# Side-chain substitutions in an antibody Fv designed against a MarR family regulator

The target is a bacterial transcriptional regulator of the MarR family. The site addressed here spans helices, strands and loops, mixing exposed arginines and acidic residues with small nonpolar patches.

Target sequence: MIDPVIQRLLEKAIDTPVKLHLLLMFHENARMDGTAHEIANRVCRDIWSVAQALDELVEDGVMGRSVSSKGDLRYRYAPQPENHEPIKRLIAGYDDPIERDLLQRLIRDLSTYAAYRRSSAWEYQIA

The binder is an antibody Fv, a pair of heavy-chain and light-chain variable domains.

Starting design: VH: EVQLVESGGGLVQPGGSLRLSCAASGFTLGDYFMNWVRQAPGKGLEWVGEIKPEALNGTTHYAESVKGRFTISRDDSKNSLYLQMNSLKTEDTAVYYCAREAYPLAGKNGFEDSEAPWGQGTTVTVSS VL: DIVMTQTPLSLSVTPGQPASISCKSSQSLLNSDSTNRLNWVLQKPGQSPQRLIYEASDRDSGVPDRFSGSGSGTDFTLKISRVEAEDVGVYYCMQDLTVLTFGQGTKLEIK

The two are predicted to dock like this:
């Protein structure tokens, strides 16, 4: 049975395998930043799904985003305080093989739902 | 303005204990990697240890020469960093600095260069 | 652990002449954002250390343009185009890719 604090974090923010991969990588390498392209190369995934995941993680208070002086979007690990304890528990739970399997299954179920969210109409309109 | 001020240095006998403090102003200490660095008389700079930002649960790492004897802690309500030094040896004699890394890990969305300040240092002498 | 090796350990320079300090690291300091996590720190006599150069080549505010940093990966250089009396002190290279690691220091003196 999964910790309710962890379950809420998965449902709110870590709802795809890409997002879990990004969280684990950035938690281990907290001084790292990069563009979506650089990060996608590191996790060996397509840039569009990584860019979408990064932006959603920013919305949900797990990542930070800034625009460089050259106009590039850069991402860095910057969890808001309300996410510190849930992430700590998720990372600790991921070390246990039984809990890891439960987490991965739950995330796979959530990712089907997340795909519907990603297929939603683009809300930003170019005026 | 960003400032760091160390205190608590003094003369102590081998085997003794001492606690150093570093008061921070102009920034939230828990948003940054913080380091203790020391300099023995006539020697170069030596990293002592770090405490990670709150976003990384404030975990600590230490140089091998001090591991098990020194403990770094942070009090966010006082915006202060501490170095607890136990089982002191004569080779721990040094000026001790606290130093902040650039780039906060909480809430800021800019990656503009930020200051990497050092305090003025506090002197620890371990002698019979 | 990243080891930083500086050469020379001591320099004696006539005012107005150039100086050059080399720093080598045991591992690449190139970050994924194409920046080098290499800093140059000066400790003037009787003072605490202060950063001069960050990201291998960027000067901190107030640092004269006679100071320039260069290099990438594992090999870095600090150059002073014209040494002045106020430049005396000990120069350290420092990496901040992981924790902090310092070179041995280079003492700059005036002849």
């Amino acid at each position: 049975m999964i910790d309710p604090v962890i379950q809420r974090l998965l449902e709110k923010a870590i709802d795809t395998p890409v997002k879990l991969h990004l969280l684990l990588m950035f938690h281990e390498n907290a001084r790292m930043d990069g563009t979506a392209h650089e990060i996608a190369n590191r996790v060996c995934r397509d840039i569009w799904s990584v860019a979408q995941a990064l932006d959603e993680l920013v919305e949900d208070g797990v990542m930070g985003r800034s625009v460089s002086s050259k106009g590039d979007l850069r991402y860095r690990y910057a969890p808001q305080p309300e996410n510190h304890e849930p992430i700590k528990r998720l990372i600790a739970g991921y070390d246990d093989p039984i809990e890891r399997d439960l987490l991965q299954r739950l995330i796979r179920d959530l990712s089907t739902y997340a795909a519907y969210r990603r297929s939603s109409a683009w809300e930003y309109q170019i005026a | 303005e960003v400032q760091l001020v160390e205190s608590g240095g003094g003369l102590v006998q081998p085997g003794g204990s001492l606690r150093l403090s570093c008061a921070a102003s102009g920034f939230t200490l828990g948003d940054y990697f913080m380091n203790w660095v020391r300099q023995a008389p006539g020697k170069g700079l030596e990293w002592v240890g770090e405490i990670k930002p709150e976003a990384l649960n404030g975990t600590t790492h230490y140089a091998e020469s001090v591991k098990g004897r020194f403990t770094i802690s942070r009090d966010d309500s006082k915006n202060s960093l501490y170095l607890q030094m136990n089982s002191l040896k004569t080779e721990d004699t040094a000026v001790y600095y606290c130093a902040r890394e650039a780039y906060p890990l909480a809430g800021k969305n800019g990656f503009e260069d930020s200051e990497a300040p050092w305090g003025q240092g506090t002197t620890v002498t371990v002698s019979s | 652990d990243i080891v930083m090796t500086q050469t020379p350990l001591s320099l004696s320079v006539t005012p107005g002449q150039p100086a050059s300090i080399s720093c080598k690291s045991s591992q690449s300091l190139l970050n994924s954002d194409s920046t080098n996590r290499l800093n140059w720190v000066l400790q003037k006599p009787g003072q605490s250390p202060q950063r001069l150069i960050y990201e291998a080549s960027d000067r901190d505010s107030g640092v004269p343009d006679r100071f320039s940093g260069s290099g990438s990966g594992t090999d870095f250089t600090l150059k002073i185009s014209r040494v002045e009396a106020e430049d005396v002190g000990v120069y350290y290279c420092m990496q901040d890719l992981t924790v902090l690691t310092f070179g041995q220091g280079t003492k700059l003196e005036i002849k």

Residues are numbered sequentially along each chain, not by an antibody convention. All structures and binding outcomes are computational estimates, and none has been measured. Each variant is made from, and compared with, the best design so far, called the template.

## Heavy-chain Glu54Asp/Tyr103Gly

Glu54 in CDR-H2 rests against target His84, and Tyr103 in CDR-H3 against target Arg76. Set against the template, the Glu54Asp/Tyr103Gly variant is predicted to bind less well. It yields no reliable bound structure. Both substitutions shorten a contacting side chain, so either could be responsible.

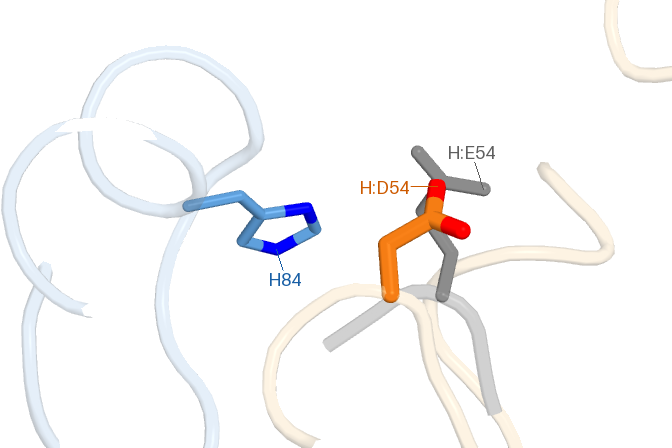
Heavy-chain Glu54Asp beside target His84, with the old side chain in gray, the new one in orange and the target in blue. These views use one predicted model apiece and draw its polar contacts as dashes; the text goes by what most predictions agree on, which may be fewer bonds.

## Heavy-chain Phe111Glu

Phe111 in CDR-H3 also lies against target Arg76. On a computed first look, Phe111Glu seems to hurt binding. The variant cannot be placed with confidence. Although glutamate could in principle pair with arginine, the broad aromatic face probably suits this surface better.

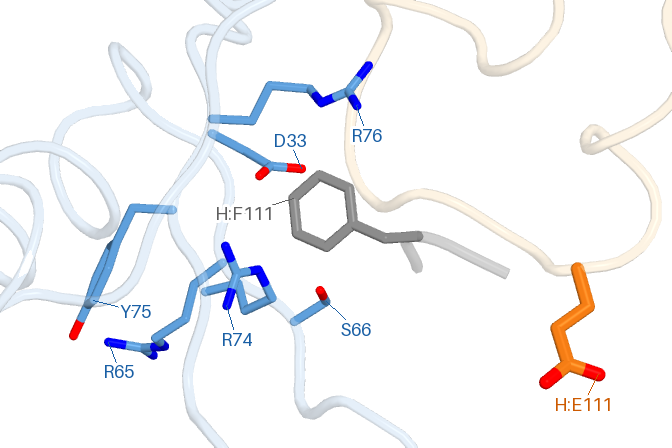
Heavy-chain Phe111Glu, laid onto the template's pose, among target Asp33, Arg65, Ser66, Arg74, Tyr75 and Arg76.

## Heavy-chain Phe33Glu/Ala55Pro

Phe33 in CDR-H1 covers target Ala30 and Arg31, while Ala55 in CDR-H2 meets target Pro79 and His84. Modelling suggests that Phe33Glu/Ala55Pro hinders recognition. No dependable arrangement emerges, and the cause could be the lost ring, proline's constraint on the backbone, or both.

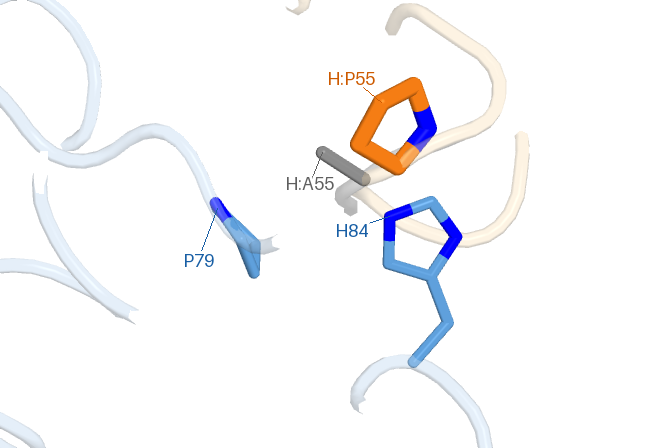
Heavy-chain Ala55Pro, laid onto the template's pose, near target Pro79 and His84.

## Light-chain Val99Asp

Val99 in CDR-L3 has no persistent contact with the target. Val99Asp is predicted to make the Fv a tighter binder, and this variant becomes the template. The aspartate forms no lasting contact either, so contacts do not explain the gain. Longer-range attraction to nearby target Arg31 is one possibility.

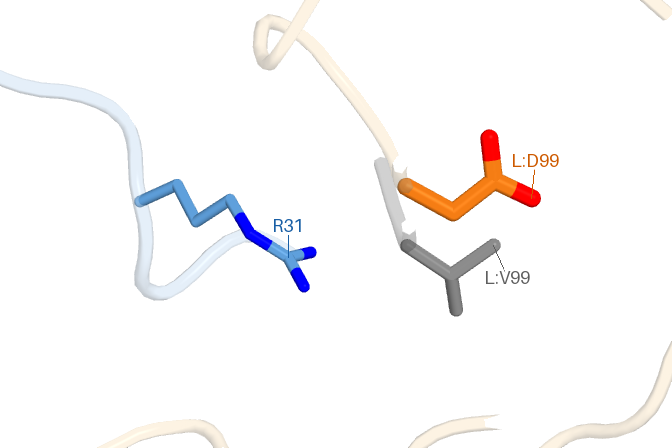
Light-chain Val99Asp with target Arg31.

## Heavy-chain Glu101Ala

Glu101 in CDR-H3 forms a salt bridge with target Arg31. Compared with the template, the Glu101Ala variant has far inferior predicted binding. Its bound geometry is uncertain, but alanine cannot replace a carboxylate, and the size of the loss suggests that this charge pair anchors the interface.

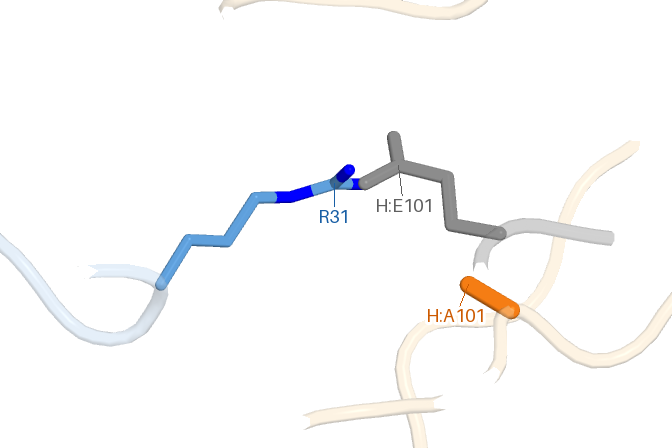
Heavy-chain Glu101Ala with target Arg31.

## Heavy-chain Phe33Trp

In the current template, Phe33 leans on target Arg31. In the calculations, Phe33Trp seems to hurt binding. No trustworthy complex results. Tryptophan keeps aromatic character but adds bulk, so the position may need a ring of phenylalanine's size and shape.

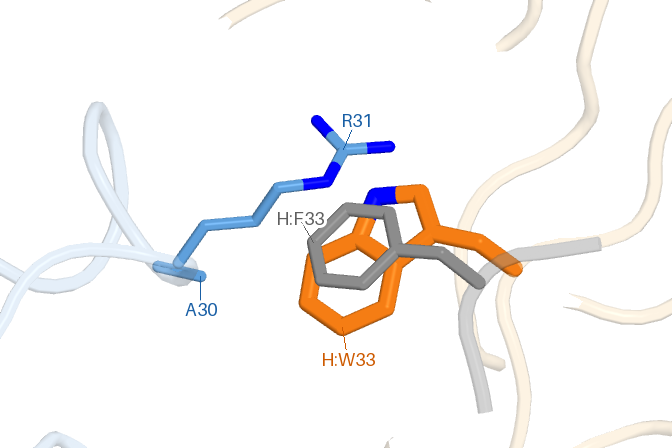
Heavy-chain Phe33Trp beside target Ala30 and Arg31.

## Heavy-chain Tyr103Phe/light-chain Asn31Glu

Heavy-chain Tyr103 contacts target Arg76, whereas light-chain Asn31 in CDR-L1 has no steady partner on the target. Modelling suggests that Tyr103Phe/Asn31Glu greatly enhances recognition, and both substitutions enter the template.

Phe103 keeps the contact with target Arg76 without a hydroxyl. Glu31 lies against target Met32 and makes a hydrogen bond involving backbone with target Arg42. Elsewhere, the heavy-chain Gly110 backbone hydrogen-bonds to target Arg76, and light-chain Ser34 to target Glu38. Less favorably, light-chain Glu55 approaches target Asp33, and heavy-chain Leu56 leaves target Tyr77. The added polar contacts may explain the gain, but neither substitution can be credited alone.

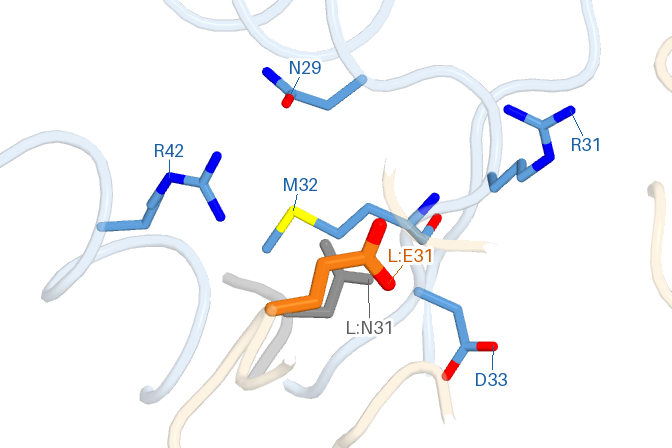
Light-chain Asn31Glu, with the old binder laid onto the new pose, near target Asn29, Arg31, Met32, Asp33 and Arg42.

## Light-chain Glu31Leu

Glu31Leu puts a nonpolar side chain at the position that meets target Met32 and Arg42. The variant is expected to be a looser binder than the template. Leucine touches target Arg31 and Met32 but lacks the bond to Arg42. Heavy-chain Gly110 also loses its bond to target Arg76, and light-chain Arg37 its contact with target Arg31. An acidic group appears to suit this arginine-flanked patch better than nonpolar packing.

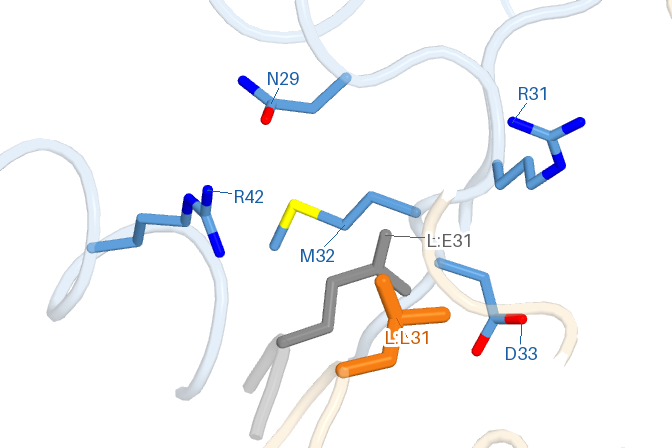
Light-chain Glu31Leu near target Asn29, Arg31, Met32, Asp33 and Arg42.

## Heavy-chain Glu54Leu/light-chain Ser34Asp

In the template, heavy-chain Glu54 hydrogen-bonds to target His84, and light-chain Ser34 in CDR-L1 to target Glu38. Set against it, the Glu54Leu/Ser34Asp variant is computed to bind far more weakly.

Leu54 only grazes target His84, and Asp34 has no stable contact. Heavy-chain Lys108 gains a backbone hydrogen bond with target Arg65 and heavy-chain Phe111 reaches target Gly64, but heavy-chain Gly110 loses its bond to target Arg76 and light-chain Glu31 leaves target Met32. Either substitution could be costly: leucine's side chain cannot hydrogen-bond, and aspartate is likely repelled by target Glu38.

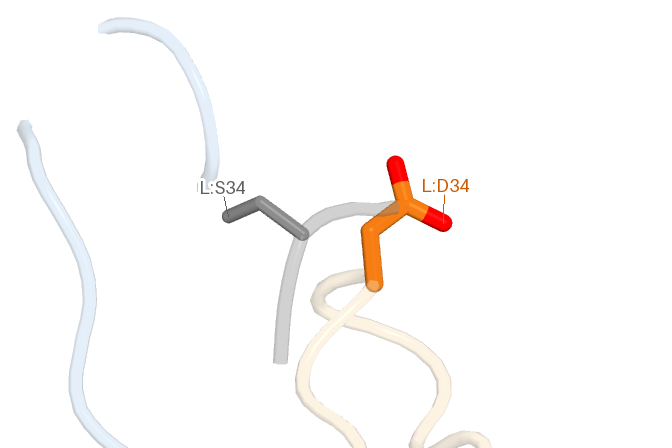
Light-chain Ser34Asp, with the old binder laid onto the new pose and no target residue close enough to draw.

## Heavy-chain Asn109Leu

Asn109 in CDR-H3 lightly brushes target Gly64, Arg65, Arg76 and Ala78. By prediction, Asn109Leu seems to hurt binding severely. Leucine finds no steady partner, while heavy-chain Gly110 loses its bond to target Arg76 and heavy-chain Phe111 its contact with target Asp33. The asparagine may matter chiefly by shaping the loop that presents these neighbors.

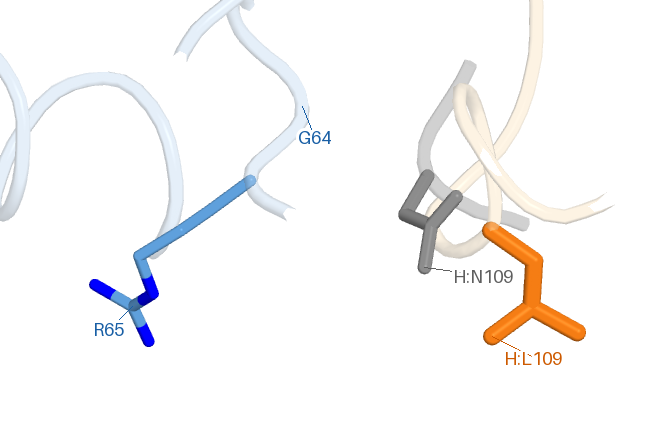
Heavy-chain Asn109Leu near target Gly64 and Arg65.

## Heavy-chain Gly110Ala

Gly110 in CDR-H3 hydrogen-bonds through its backbone to target Arg76. Modelling suggests that Gly110Ala hinders recognition. Alanine rests against that arginine without the bond, and light-chain Arg37 loses contact with target Arg31. The added methyl group may crowd the site or disfavor a backbone conformation open to glycine.

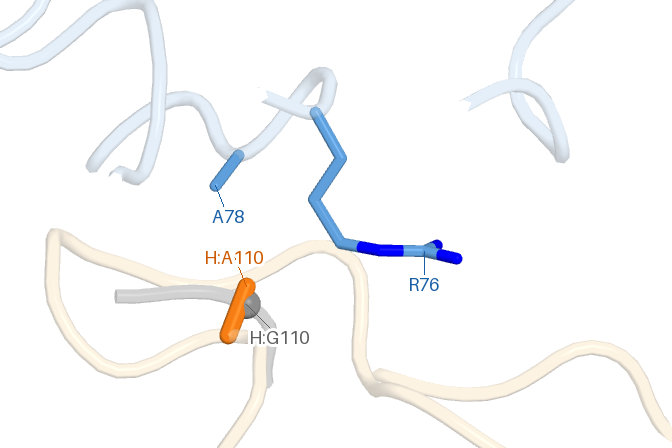
Heavy-chain Gly110Ala beside target Arg76 and Ala78.

## Heavy-chain Asn109Tyr

Asn109Tyr places a large ring where asparagine skims target Gly64, Arg65, Arg76 and Ala78. It is predicted to make a much looser binder. Tyrosine lies against target Arg65, Ser66 and Arg76 and hydrogen-bonds to the last. However, heavy-chain Gly110 loses its own bond to that arginine, heavy-chain Phe111 leaves target Asp33 and Arg65, and light-chain Glu31 nears the like charge of target Asp33. As with leucine, the likely cost is a disturbed loop, which the new contacts do not repay.

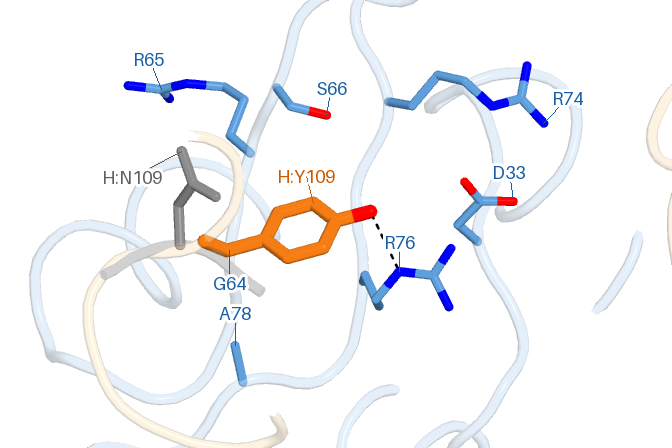
Heavy-chain Asn109Tyr among target residues including Gly64, Arg65, Ser66 and Arg76.

## Heavy-chain Ala55Ile

In the template, Ala55 sits against target His84. The Ala55Ile variant has superior predicted binding and becomes the new template. Isoleucine spans target Pro79, His84 and Lys88, probably filling space that alanine leaves open.

Heavy-chain Glu54 gains a salt bridge with target Lys88, heavy-chain Leu105 a backbone hydrogen bond to target His84, and heavy-chain Phe111 a contact with target Gly64. Heavy-chain Leu56 and Asn57 draw back from target Ala30 and Lys88, respectively. The bond from heavy-chain Gly110 to target Arg76 also disappears, so its loss alone is unlikely to explain the earlier setbacks.

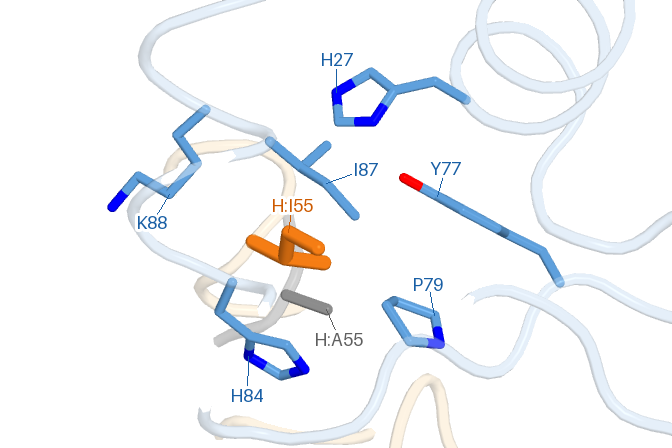
Heavy-chain Ala55Ile among target His27, Tyr77, Pro79, His84, Ile87 and Lys88.

## Heavy-chain Phe103Tyr/light-chain Glu55Tyr

Heavy-chain Phe103 contacts target Arg76, and light-chain Glu55 in CDR-L2 lies near the similarly charged target Asp33. In the calculations, Phe103Tyr/Glu55Tyr seems binding-neutral, and the template is retained. Tyr103 keeps the arginine contact, Tyr55 hydrogen-bonds to target Asp33, and light-chain Ser32 meets target Glu38. Both substitutions may matter little, or their effects may cancel.

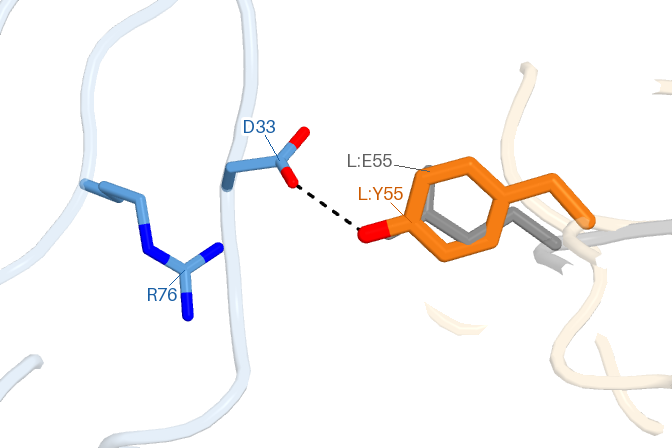
Light-chain Glu55Tyr near target Asp33 and Arg76.

## Heavy-chain Asn57Gln

Asn57 in CDR-H2 makes only glancing contact with target Lys88. Asn57Gln is expected to leave binding neither tighter nor looser, and is not carried forward. Glutamine's contact is just as faint, consistent with a peripheral position that accepts either amide.

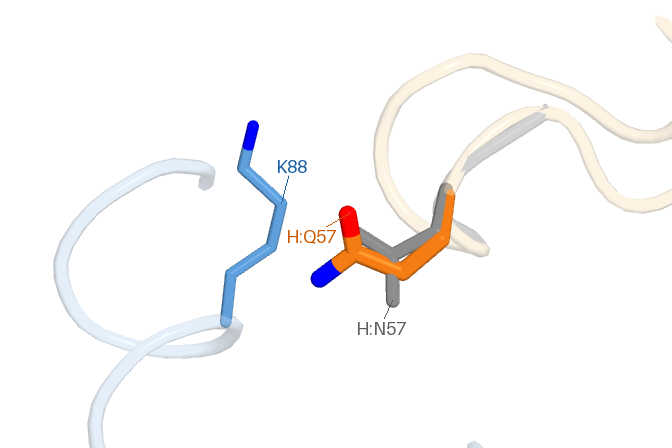
Heavy-chain Asn57Gln beside target Lys88.

## The resulting design

The best design carries heavy-chain Ala55Ile/Tyr103Phe and light-chain Asn31Glu/Val99Asp. Its predicted binding is far better than that of the starting design, and its interface is modelled with confidence.

Final sequence: VH: EVQLVESGGGLVQPGGSLRLSCAASGFTLGDYFMNWVRQAPGKGLEWVGEIKPEILNGTTHYAESVKGRFTISRDDSKNSLYLQMNSLKTEDTAVYYCAREAFPLAGKNGFEDSEAPWGQGTTVTVSS VL: DIVMTQTPLSLSVTPGQPASISCKSSQSLLESDSTNRLNWVLQKPGQSPQRLIYEASDRDSGVPDRFSGSGSGTDFTLKISRVEAEDVGVYYCMQDLTDLTFGQGTKLEIK

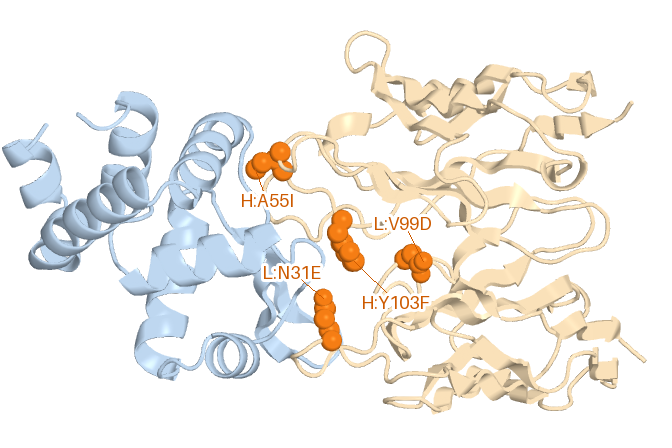
The whole final complex, with the target in pale blue, the binder in pale orange and the side chains that differ from the start as orange spheres.

## What the target asks of a binder

The predictions favor an interface carried mainly by the heavy chain. Target Arg31 takes carboxylates from heavy-chain Glu50 and Glu101, with the ring of heavy-chain Phe33 alongside. The strand surface around target Arg76 favors aromatic rings at heavy-chain 103 and 111, in a loop that keeps Asn109 and Gly110. The patch formed by target Pro79, His84 and Lys88 favors a branched nonpolar residue at heavy-chain 55, with glutamate at 54. Heavy-chain Leu56 adds packing against target His27, and heavy-chain Leu105 against target Ala30 and Tyr77.

On the light chain, the predictions prefer glutamate to leucine at 31 and aspartate to valine at 99, although neither is a steady contact in the final model. Light-chain Ser34 offers target Glu38 a neutral hydrogen-bond donor.

The predictions argue against removing the heavy-chain Glu101 charge, stripping the contacting rings, enlarging heavy-chain Phe33, or adding bulk at heavy-chain 109 and 110, where a side chain can gain contacts of its own while the interface as a whole fares worse.